# Editing a minibinder against a bacterial NUDIX protein

A tryptophan sits beside a phenylalanine in a loop of our target, a predicted bacterial NTP pyrophosphohydrolase of the NUDIX family. Around this aromatic pair lies a mix of oily and charged side chains, and facing them is a 73-residue minibinder.

Target sequence: MKNSAGLLIYRNIDNRIEVFLVHPGGPFWKNKDAASWSIPKGEFEEGEDPLEAAKREFSEETNLEVPEGKLVALEPVKQPSRKIVHVWYLKGNLDDSLIRSNMFELEWPPKSGKMQEFPEVDKANWYSLGEAKYKIHKGQIAIIEQLEKALGLQPIMPLSEAENTRQGSLF

Starting binder: PSSGMTAAELLEELEYVIEYGEEYKGHRDQFNRIQEAAYSLIEDLEEMLEAGDVDVDPEEIRRAIRKAKRIFG

In silico complex, binder last:
Amino acid sequence: MKNSAGLLIYRNIDNRIEVFLVHPGGPFWKNKDAASWSIPKGEFEEGEDPLEAAKREFSEETNLEVPEGKLVALEPVKQPSRKIVHVWYLKGNLDDSLIRSNMFELEWPPKSGKMQEFPEVDKANWYSLGEAKYKIHKGQIAIIEQLEKALGLQPIMPLSEAENTRQGSLF
Amino acid sequence: PSSGMTAAELLEELEYVIEYGEEYKGHRDQFNRIQEAAYSLIEDLEEMLEAGDVDVDPEEIRRAIRKAKRIFG
């Protein structure tokens, strides 16, 4: 079982809780929006402190500093790919327009022999809890639900694809 | 899926992702990114199968999903 660690950063804007999510870069994700966002997270090996790994991965993926504040552990979440995600949440604010991501290489187009570089994260945004449940990878919805419980909030329903009509190709 | 892709289109993407997964075995970071894409596609296809909202033979979809799970765990 592989382990990842990540940060769930939230803020309160006019009595609306928002969470900071990132979007994966690269050709598989370029035109995908729903159920594709993530908390900033990355894998770590046995022997590394999971919280330090979460902070390291945050910096590597965004080039932002972790906001100052109290870091609170959530219960780890098991993803469908048999990965365990260890999460700390904290209250903070970030300028999502300032992200600068590390790069990775991938052969693209398929079988072209052309190696290209892509950002690990290509954008970031703040989403309300309902929006976040719609945007975030389905295996991470439980992370948002744990934050709701920790903050004493009633569970908020995700926005549906039909209600948003954001996918014009469905019609 | 962000654009309302059909089951046939998602299946085609999963088949590409499978091919990359086979090529990048042993390349930890690239394989992990491909694996995450694969499971996103699998989840979407499984939902379409459940809803009966498929424009291809459902068994082709199930076969591709089984292959992807064998490769990616």
């Amino acid at each position: 079982m592989k382990n990842s660690a990540g940060l769930l950063i939230y803020r309160n804007i006019d009595n609306r809780i928002e969470v900071f999510l990132v979007h994966p870069g690269g050709p598989f994700w370029k035109n995908k929006d729903a159920a594709s966002w993530s908390i900033p997270k990355g894998e770590f090996e046995e022997g590394e402190d999971p919280l330090e790994a979460a902070k390291r991965e945050f910096s590597e993926e965004t080039n932002l500093e972790v906001p100052e504040g109290k870091l609170v552990a959530l219960e780890p979440v098991k993803q469908p790919s048999r990965k365990i995600v260890h999460v700390w949440y904290l209250k903070g604010n970030l300028d999502d327009s300032l992200i600068r991501s590390n790069m990775f290489e991938l052969e693209w187009p398929p079988k072209s022999g052309k190696m290209q570089e892509f950002p690990e994260v290509d954008k970031a945004n703040w989403y309300s809890l309902g929006e976040a449940k719609y945007k975030i990878h389905k295996g991470q919805i439980a992370i948002i639900e744990q934050l709701e419980k920790a903050l004493g909030l009633q569970p908020i329903m995700p926005l549906s694809e039909a209600e948003n009509t954001r996918q014009g190709s469905l019609f | 899926p962000s654009s309302g892709m059909t089951a046939a289109e998602l299946l085609e993407e999963l088949e590409y992702v499978i091919e990359y997964g086979e090529e990048y075995k042993g390349h930890r970071d690239q394989f992990n990114r491909i694996q995450e894409a694969a499971y996103s596609l699998i989840e979407d296809l499984e939902e379409m199968l459940e809803a009966g909202d498929v424009d291809v033979d459902p068994e082709e979809i199930r076969r591709a999903i089984r292959k992807a799970k064998r490769i990616f765990g």

Every structure and outcome here is a computer model's prediction, not a lab measurement.

At the start, the binder's first helix lies against the target's F28 and the stretch from L106 to K111. Its second helix covers target W29 and reaches several charged residues. Each design edits the running best, initially this starting binder.

## 1. S2->D

Binder S2, in the N-terminal loop, grazes the target's K32 and A34. The predicted call on making it aspartate: essentially no effect on binding.

D2 only brushes target A34 and forms no salt bridge with K32, so the new charge seems to go unused. The edit is dropped.

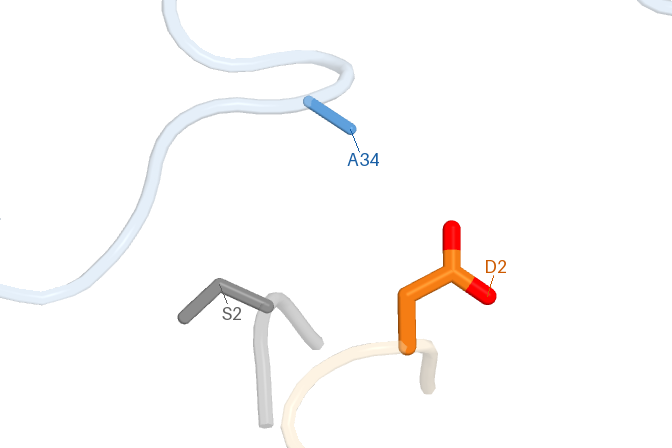
S2->D near target A34, with the old binder laid onto the new pose, the old side chain gray, the new one orange and target residues blue. The close-ups each come from a single predicted structure, whose polar contacts are dashed; a bond that most other predictions lack is treated as absent in the text.

## 2. S2->H

The same serine, with its faint touch on target K32 and A34, becomes histidine. This variant's predicted grip is about as tight as before.

H2 finds no lasting partner. Elsewhere, binder I34 settles against target F28 and the backbone of binder G73 hydrogen-bonds to target R82, without evident benefit. We keep the serine.

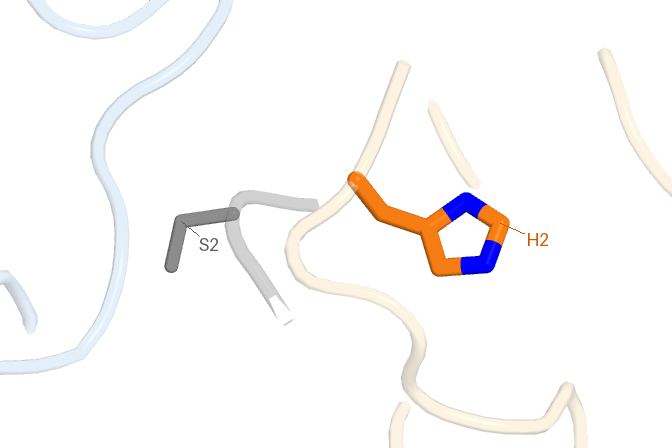
S2->H, with the old binder laid onto the new pose and no target residue close enough to draw.

## 3. Y24->F, E43->P and D44->I

Binder Y24, in the first helix, rests on target L106 and hydrogen-bonds to the backbone of E107. In the second helix, binder E43 skims target P80, H137 and K138, and binder D44 skims K138. Next to the running best, the triple variant is predicted to bind about equally well.

F24 keeps target L106 but loses the hydrogen bond, P43 has no stable contact, and I44 grazes target L170. The pose shifts: binder Y20 lets go of target L106, E107 and P110, while binder E23, H27 and R28 gain contacts. Gains and losses may cancel, and none of the edits is kept.

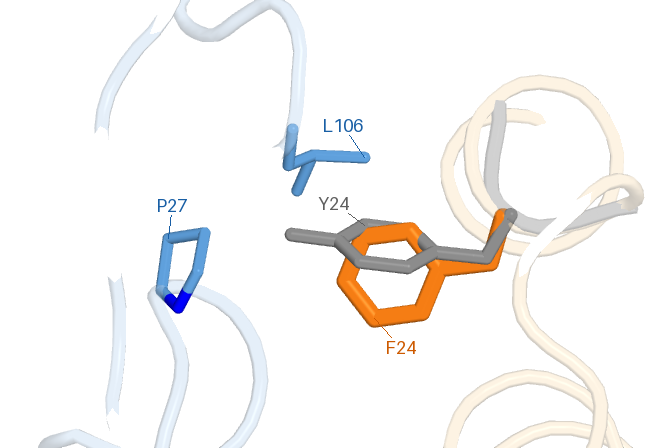
Y24->F beside target P27 and L106, with the old binder laid onto the new pose.

## 4. E36->Y

Binder E36, in the second helix, forms salt bridges with the target's K41 and K83. Modelling a tyrosine here suggests poorer binding.

The binder can no longer be placed reliably, so there are no new contacts to trust. A bulky, neutral ring is probably a poor substitute for a carboxylate between two lysines. E36 stays.

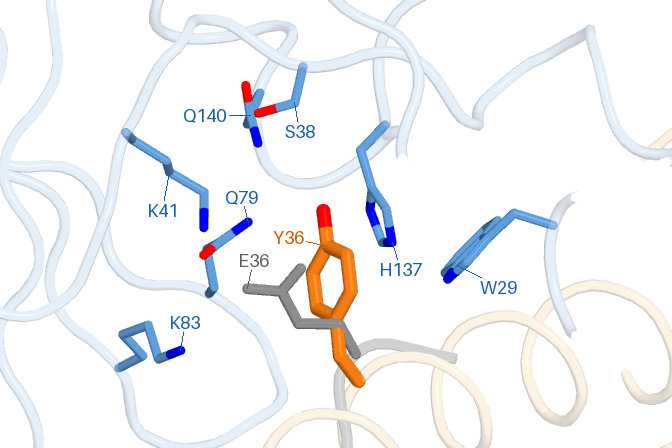
E36->Y among target residues including W29, K41, K83 and H137.

## 5. S3->F, E23->D and E36->H

Binder S3 has no regular partner, binder E23 sits near the like-charged target E107, and binder E36 bridges target K41 and K83. With all three edits present, the binder's hold is expected to loosen.

Again, no dependable pose emerges. The blame cannot be assigned to one edit, although histidine, like tyrosine, removes the negative charge at position 36. All three are discarded.

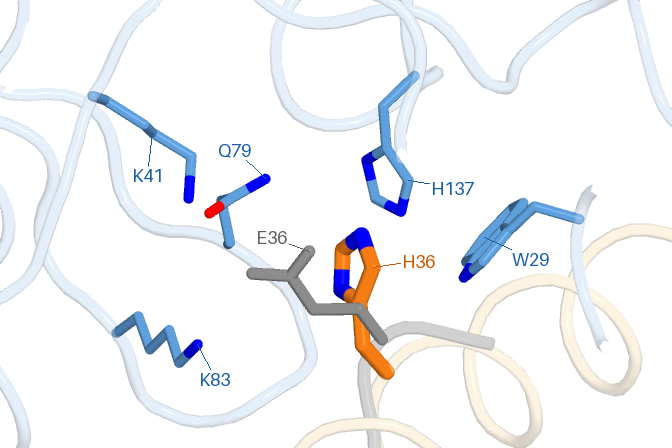
E36->H with target W29, K41, Q79, K83 and H137.

## 6. S2->P

Proline replaces the binder serine that lightly touches target K32 and A34. The predicted call: binding stays about where it was.

P2 grazes target A34, and binder I34 leans on target F28. Stiffening this end of the chain apparently matters little, and the edit is set aside.

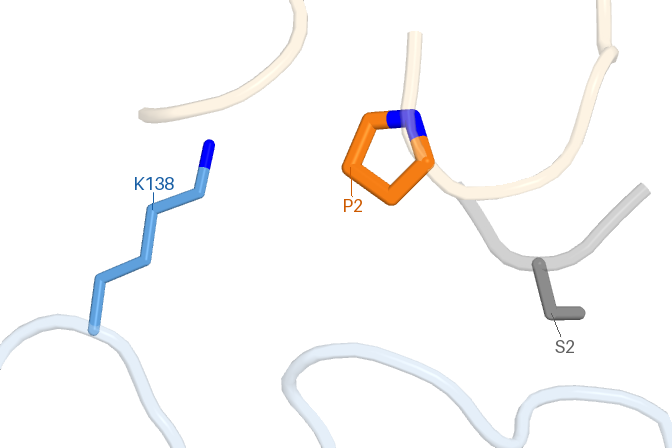
S2->P with target K138, the old binder laid onto the new pose.

## 7. S2->N

Binder S2, on the fringe of target K32 and A34, now becomes asparagine. The modelled grip is no tighter or looser to speak of.

N2 makes no persistent contact. With four different replacements behaving alike, position 2 looks peripheral to the interface. The starting binder remains the running best.

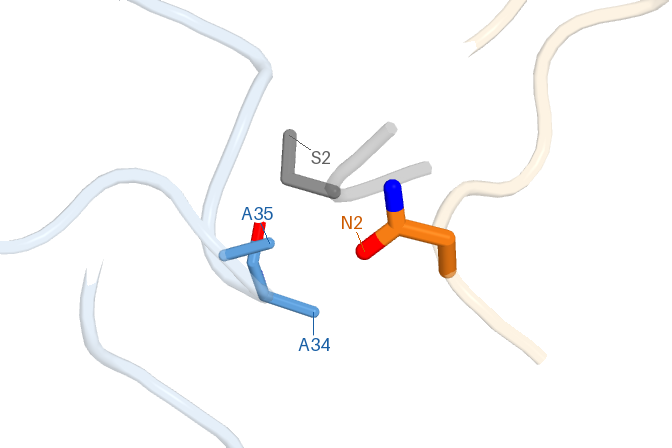
S2->N near target A34 and A35, with the old binder laid onto the new pose.

## 8. E23->K

Binder E23, in the first helix, holds its negative charge close to the target's E107. Next to the running best, the lysine variant is predicted to bind better.

K23 lies against target E107 and forms a salt bridge with it. The likely reason for the gain is that one edit both removes a repulsion and adds an attraction. This becomes the running best.

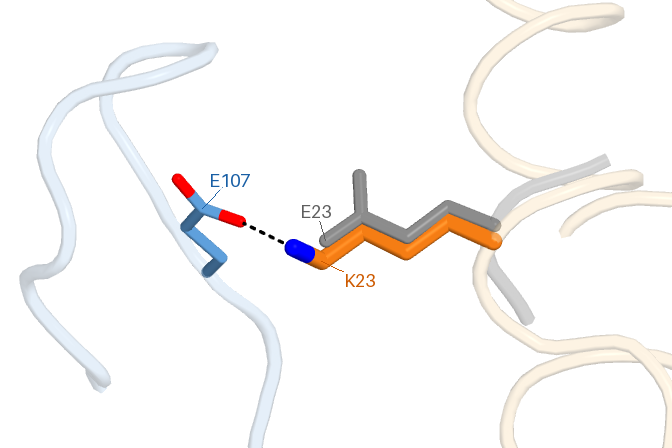
E23->K beside target E107.

## 9. E43->D

Binder E43 makes only glancing contact with target P80, H137 and K138. Shortening it to aspartate leaves computed binding about unchanged.

D43 has no consistent partner, and binder E36 loses its salt bridge to target K83. That particular bridge seems dispensable here. The edit is not kept.

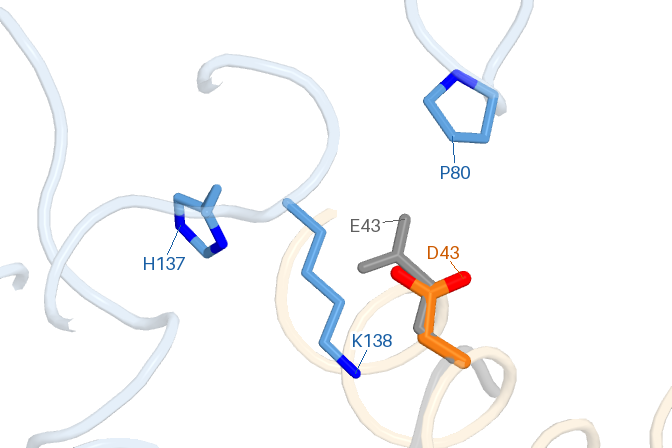
E43->D near target P80, H137 and K138.

## 10. E43->S

The same binder glutamate, at the edge of target P80, H137 and K138, gives up its charge. With serine in place, the binder's hold is expected to stay much the same.

S43 just reaches target K138, and the bridge from binder E36 to target K83 again disappears. Neither length nor charge appears important at position 43, and the running best stands.

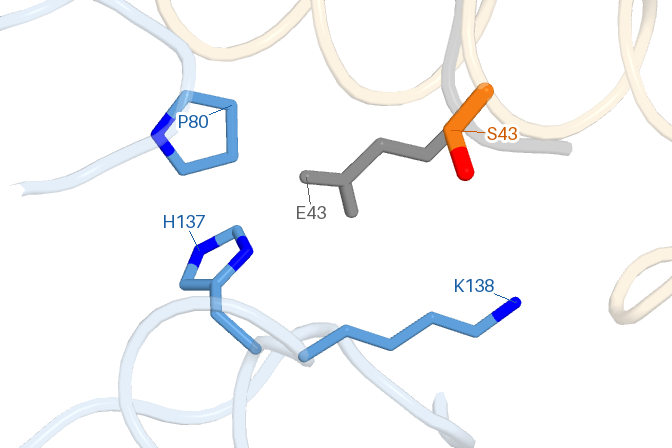
E43->S near target P80, H137 and K138.

## 11. I34->F

Binder I34, in the second helix, only skims the target's F28 and L106. The predicted call on phenylalanine: it enhances binding.

F34 sits firmly against both, probably because the larger ring fills hydrophobic space that isoleucine leaves open. Binder Y16 also gains contact with target F28, and binder E43 with target K138. There are losses too, including the hydrogen bond from binder Y24 to target E107 and some packing by binder K23 and R33. F34 joins K23 in the running best.

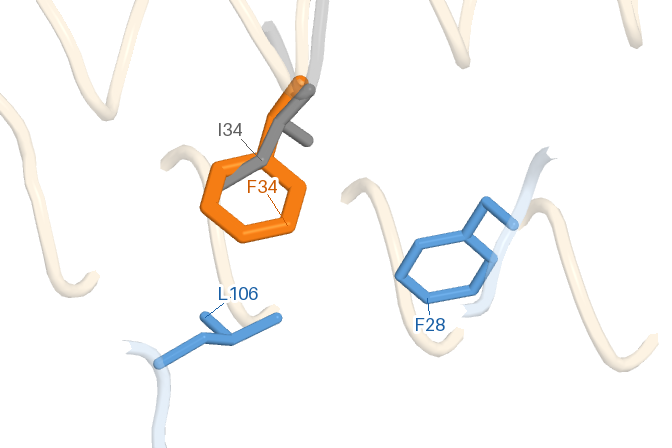
I34->F with target F28 and L106.

## 12. L41->N

Binder L41, further along the second helix, has no lasting contact with the target. The asparagine variant's predicted grip is tighter than before.

N41 hydrogen-bonds to target K32, and binder S3 comes to rest against that lysine too. An amide can accept a hydrogen bond where leucine cannot, which plausibly explains the gain. N41 is carried forward.

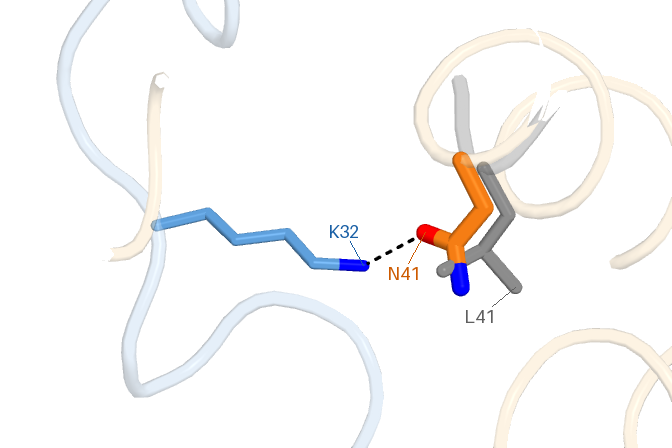
L41->N beside target K32.

## 13. F31->L

Binder F31, in the second helix, just brushes the target's K2. Next to the running best, the leucine variant is predicted to bind worse.

L31 has no steady partner, while binder E36 regains its bridge to target K83. These contacts do not explain the decline. Perhaps the ring supports the binder's own fold. F31 stays.

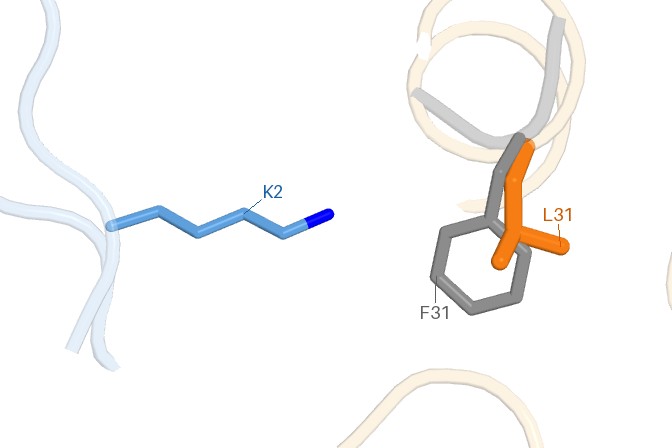
F31->L near target K2.

## 14. E13->D, V17->L and N32->S

Binder E13 and V17, in the first helix, both touch target F28, and E13 also forms a salt bridge with target K32. Binder N32, in the second helix, rests against target E43 and hydrogen-bonds to it. Modelling the three edits together suggests better binding.

D13 and L17 both stay on target F28, though the bridge to K32 is gone. S32 keeps target E43 and adds a hydrogen bond to K83. Binder M5 gains target N31 and K32, binder R28 gains packing with target E45, and binder Y20 loses target W108.

A snugger fit around target F28 or the added hydrogen bond could be responsible, but no design separates the edits. All three enter the running best.

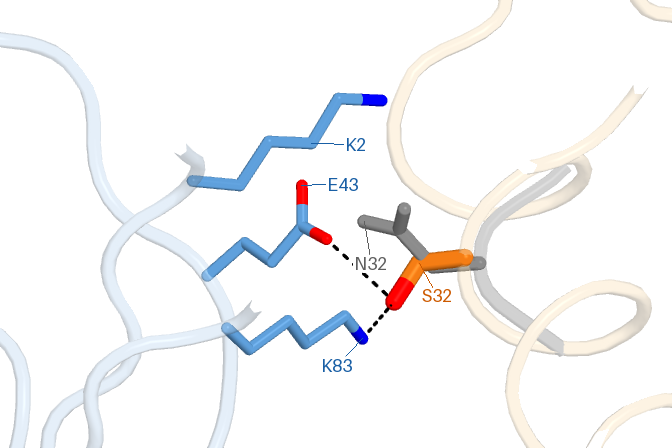
N32->S with target K2, E43 and K83.

## 15. A37->Y

Binder A37, in the second helix, sits against the target's W29. With tyrosine there, the binder's hold is expected to loosen sharply.

Y37 touches target F28, W29 and K32 and hydrogen-bonds to the backbone of F28, so more contacts need not mean a better interface. Alanine's methyl group probably lets the helix lie close to the aromatic loop, where a large ring crowds it. A37 stays.

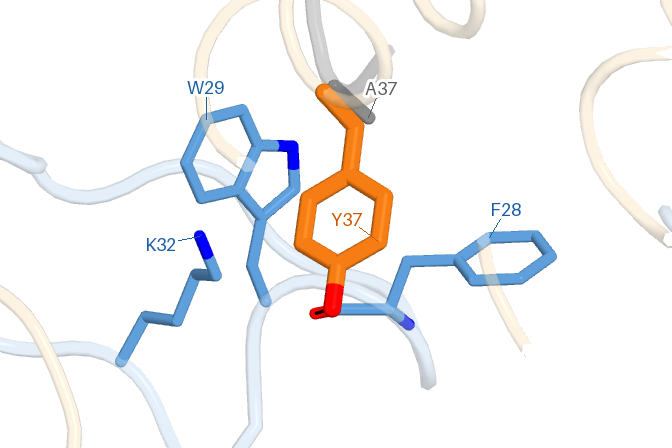
A37->Y against target F28, W29 and K32.

## 16. E15->Q

Binder E15, in the first helix, has no regular target partner. The predicted call on glutamine: no real change in binding.

Q15 has no partner either, so the charge here probably matters little to the target. The edit is dropped.

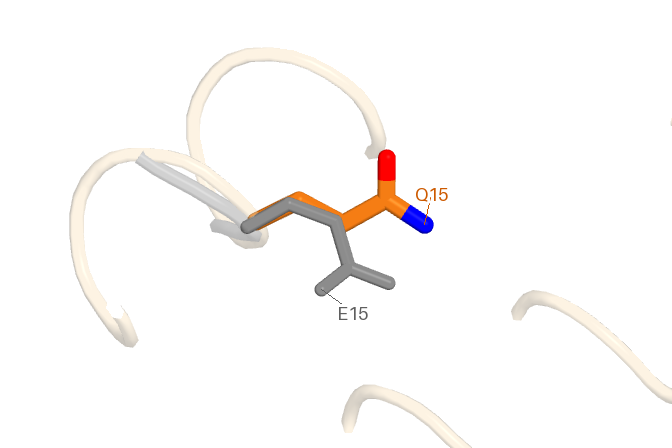
E15->Q, with no target residue close enough to draw.

## What this target wants

The best design overall is design 14, which carries E13->D, V17->L, E23->K, N32->S, I34->F and L41->N. Its interface is modelled with confidence, and it is predicted to bind far better than the start.

Final binder: PSSGMTAAELLEDLEYLIEYGEKYKGHRDQFSRFQEAAYSNIEDLEEMLEAGDVDVDPEEIRRAIRKAKRIFG

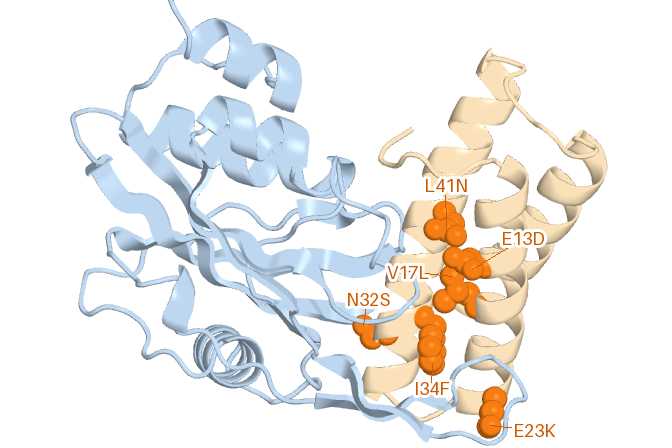
The final complex, with the target pale blue, the binder pale orange and side chains that differ from the start as orange spheres.

The predictions favor a hydrophobic cluster around target F28 and L106. Binder Y16, L17, Y20 and F34 supply it, with the ring at position 34 the one part tested alone. Against target W29, they favor a small residue at binder position 37.

Around that core, they favor matched charges and hydrogen bonds: lysine at binder position 23 for target E107, glutamate at 36 for target K41 and K83, and asparagine at 41 for target K32. Binder S32 suits target E43 and K83, though its own contribution is unknown. Binder E19, R28, R33 and E47 pair with target K111, E45, E120 and K138 respectively, but were never edited.

Binder positions 2, 15 and 43 tolerate the changes tried and offer little. The predictions argue against an acid facing target E107, a ring in place of binder E36, trading binder F31 for leucine and, most strongly, a bulky side chain at position 37.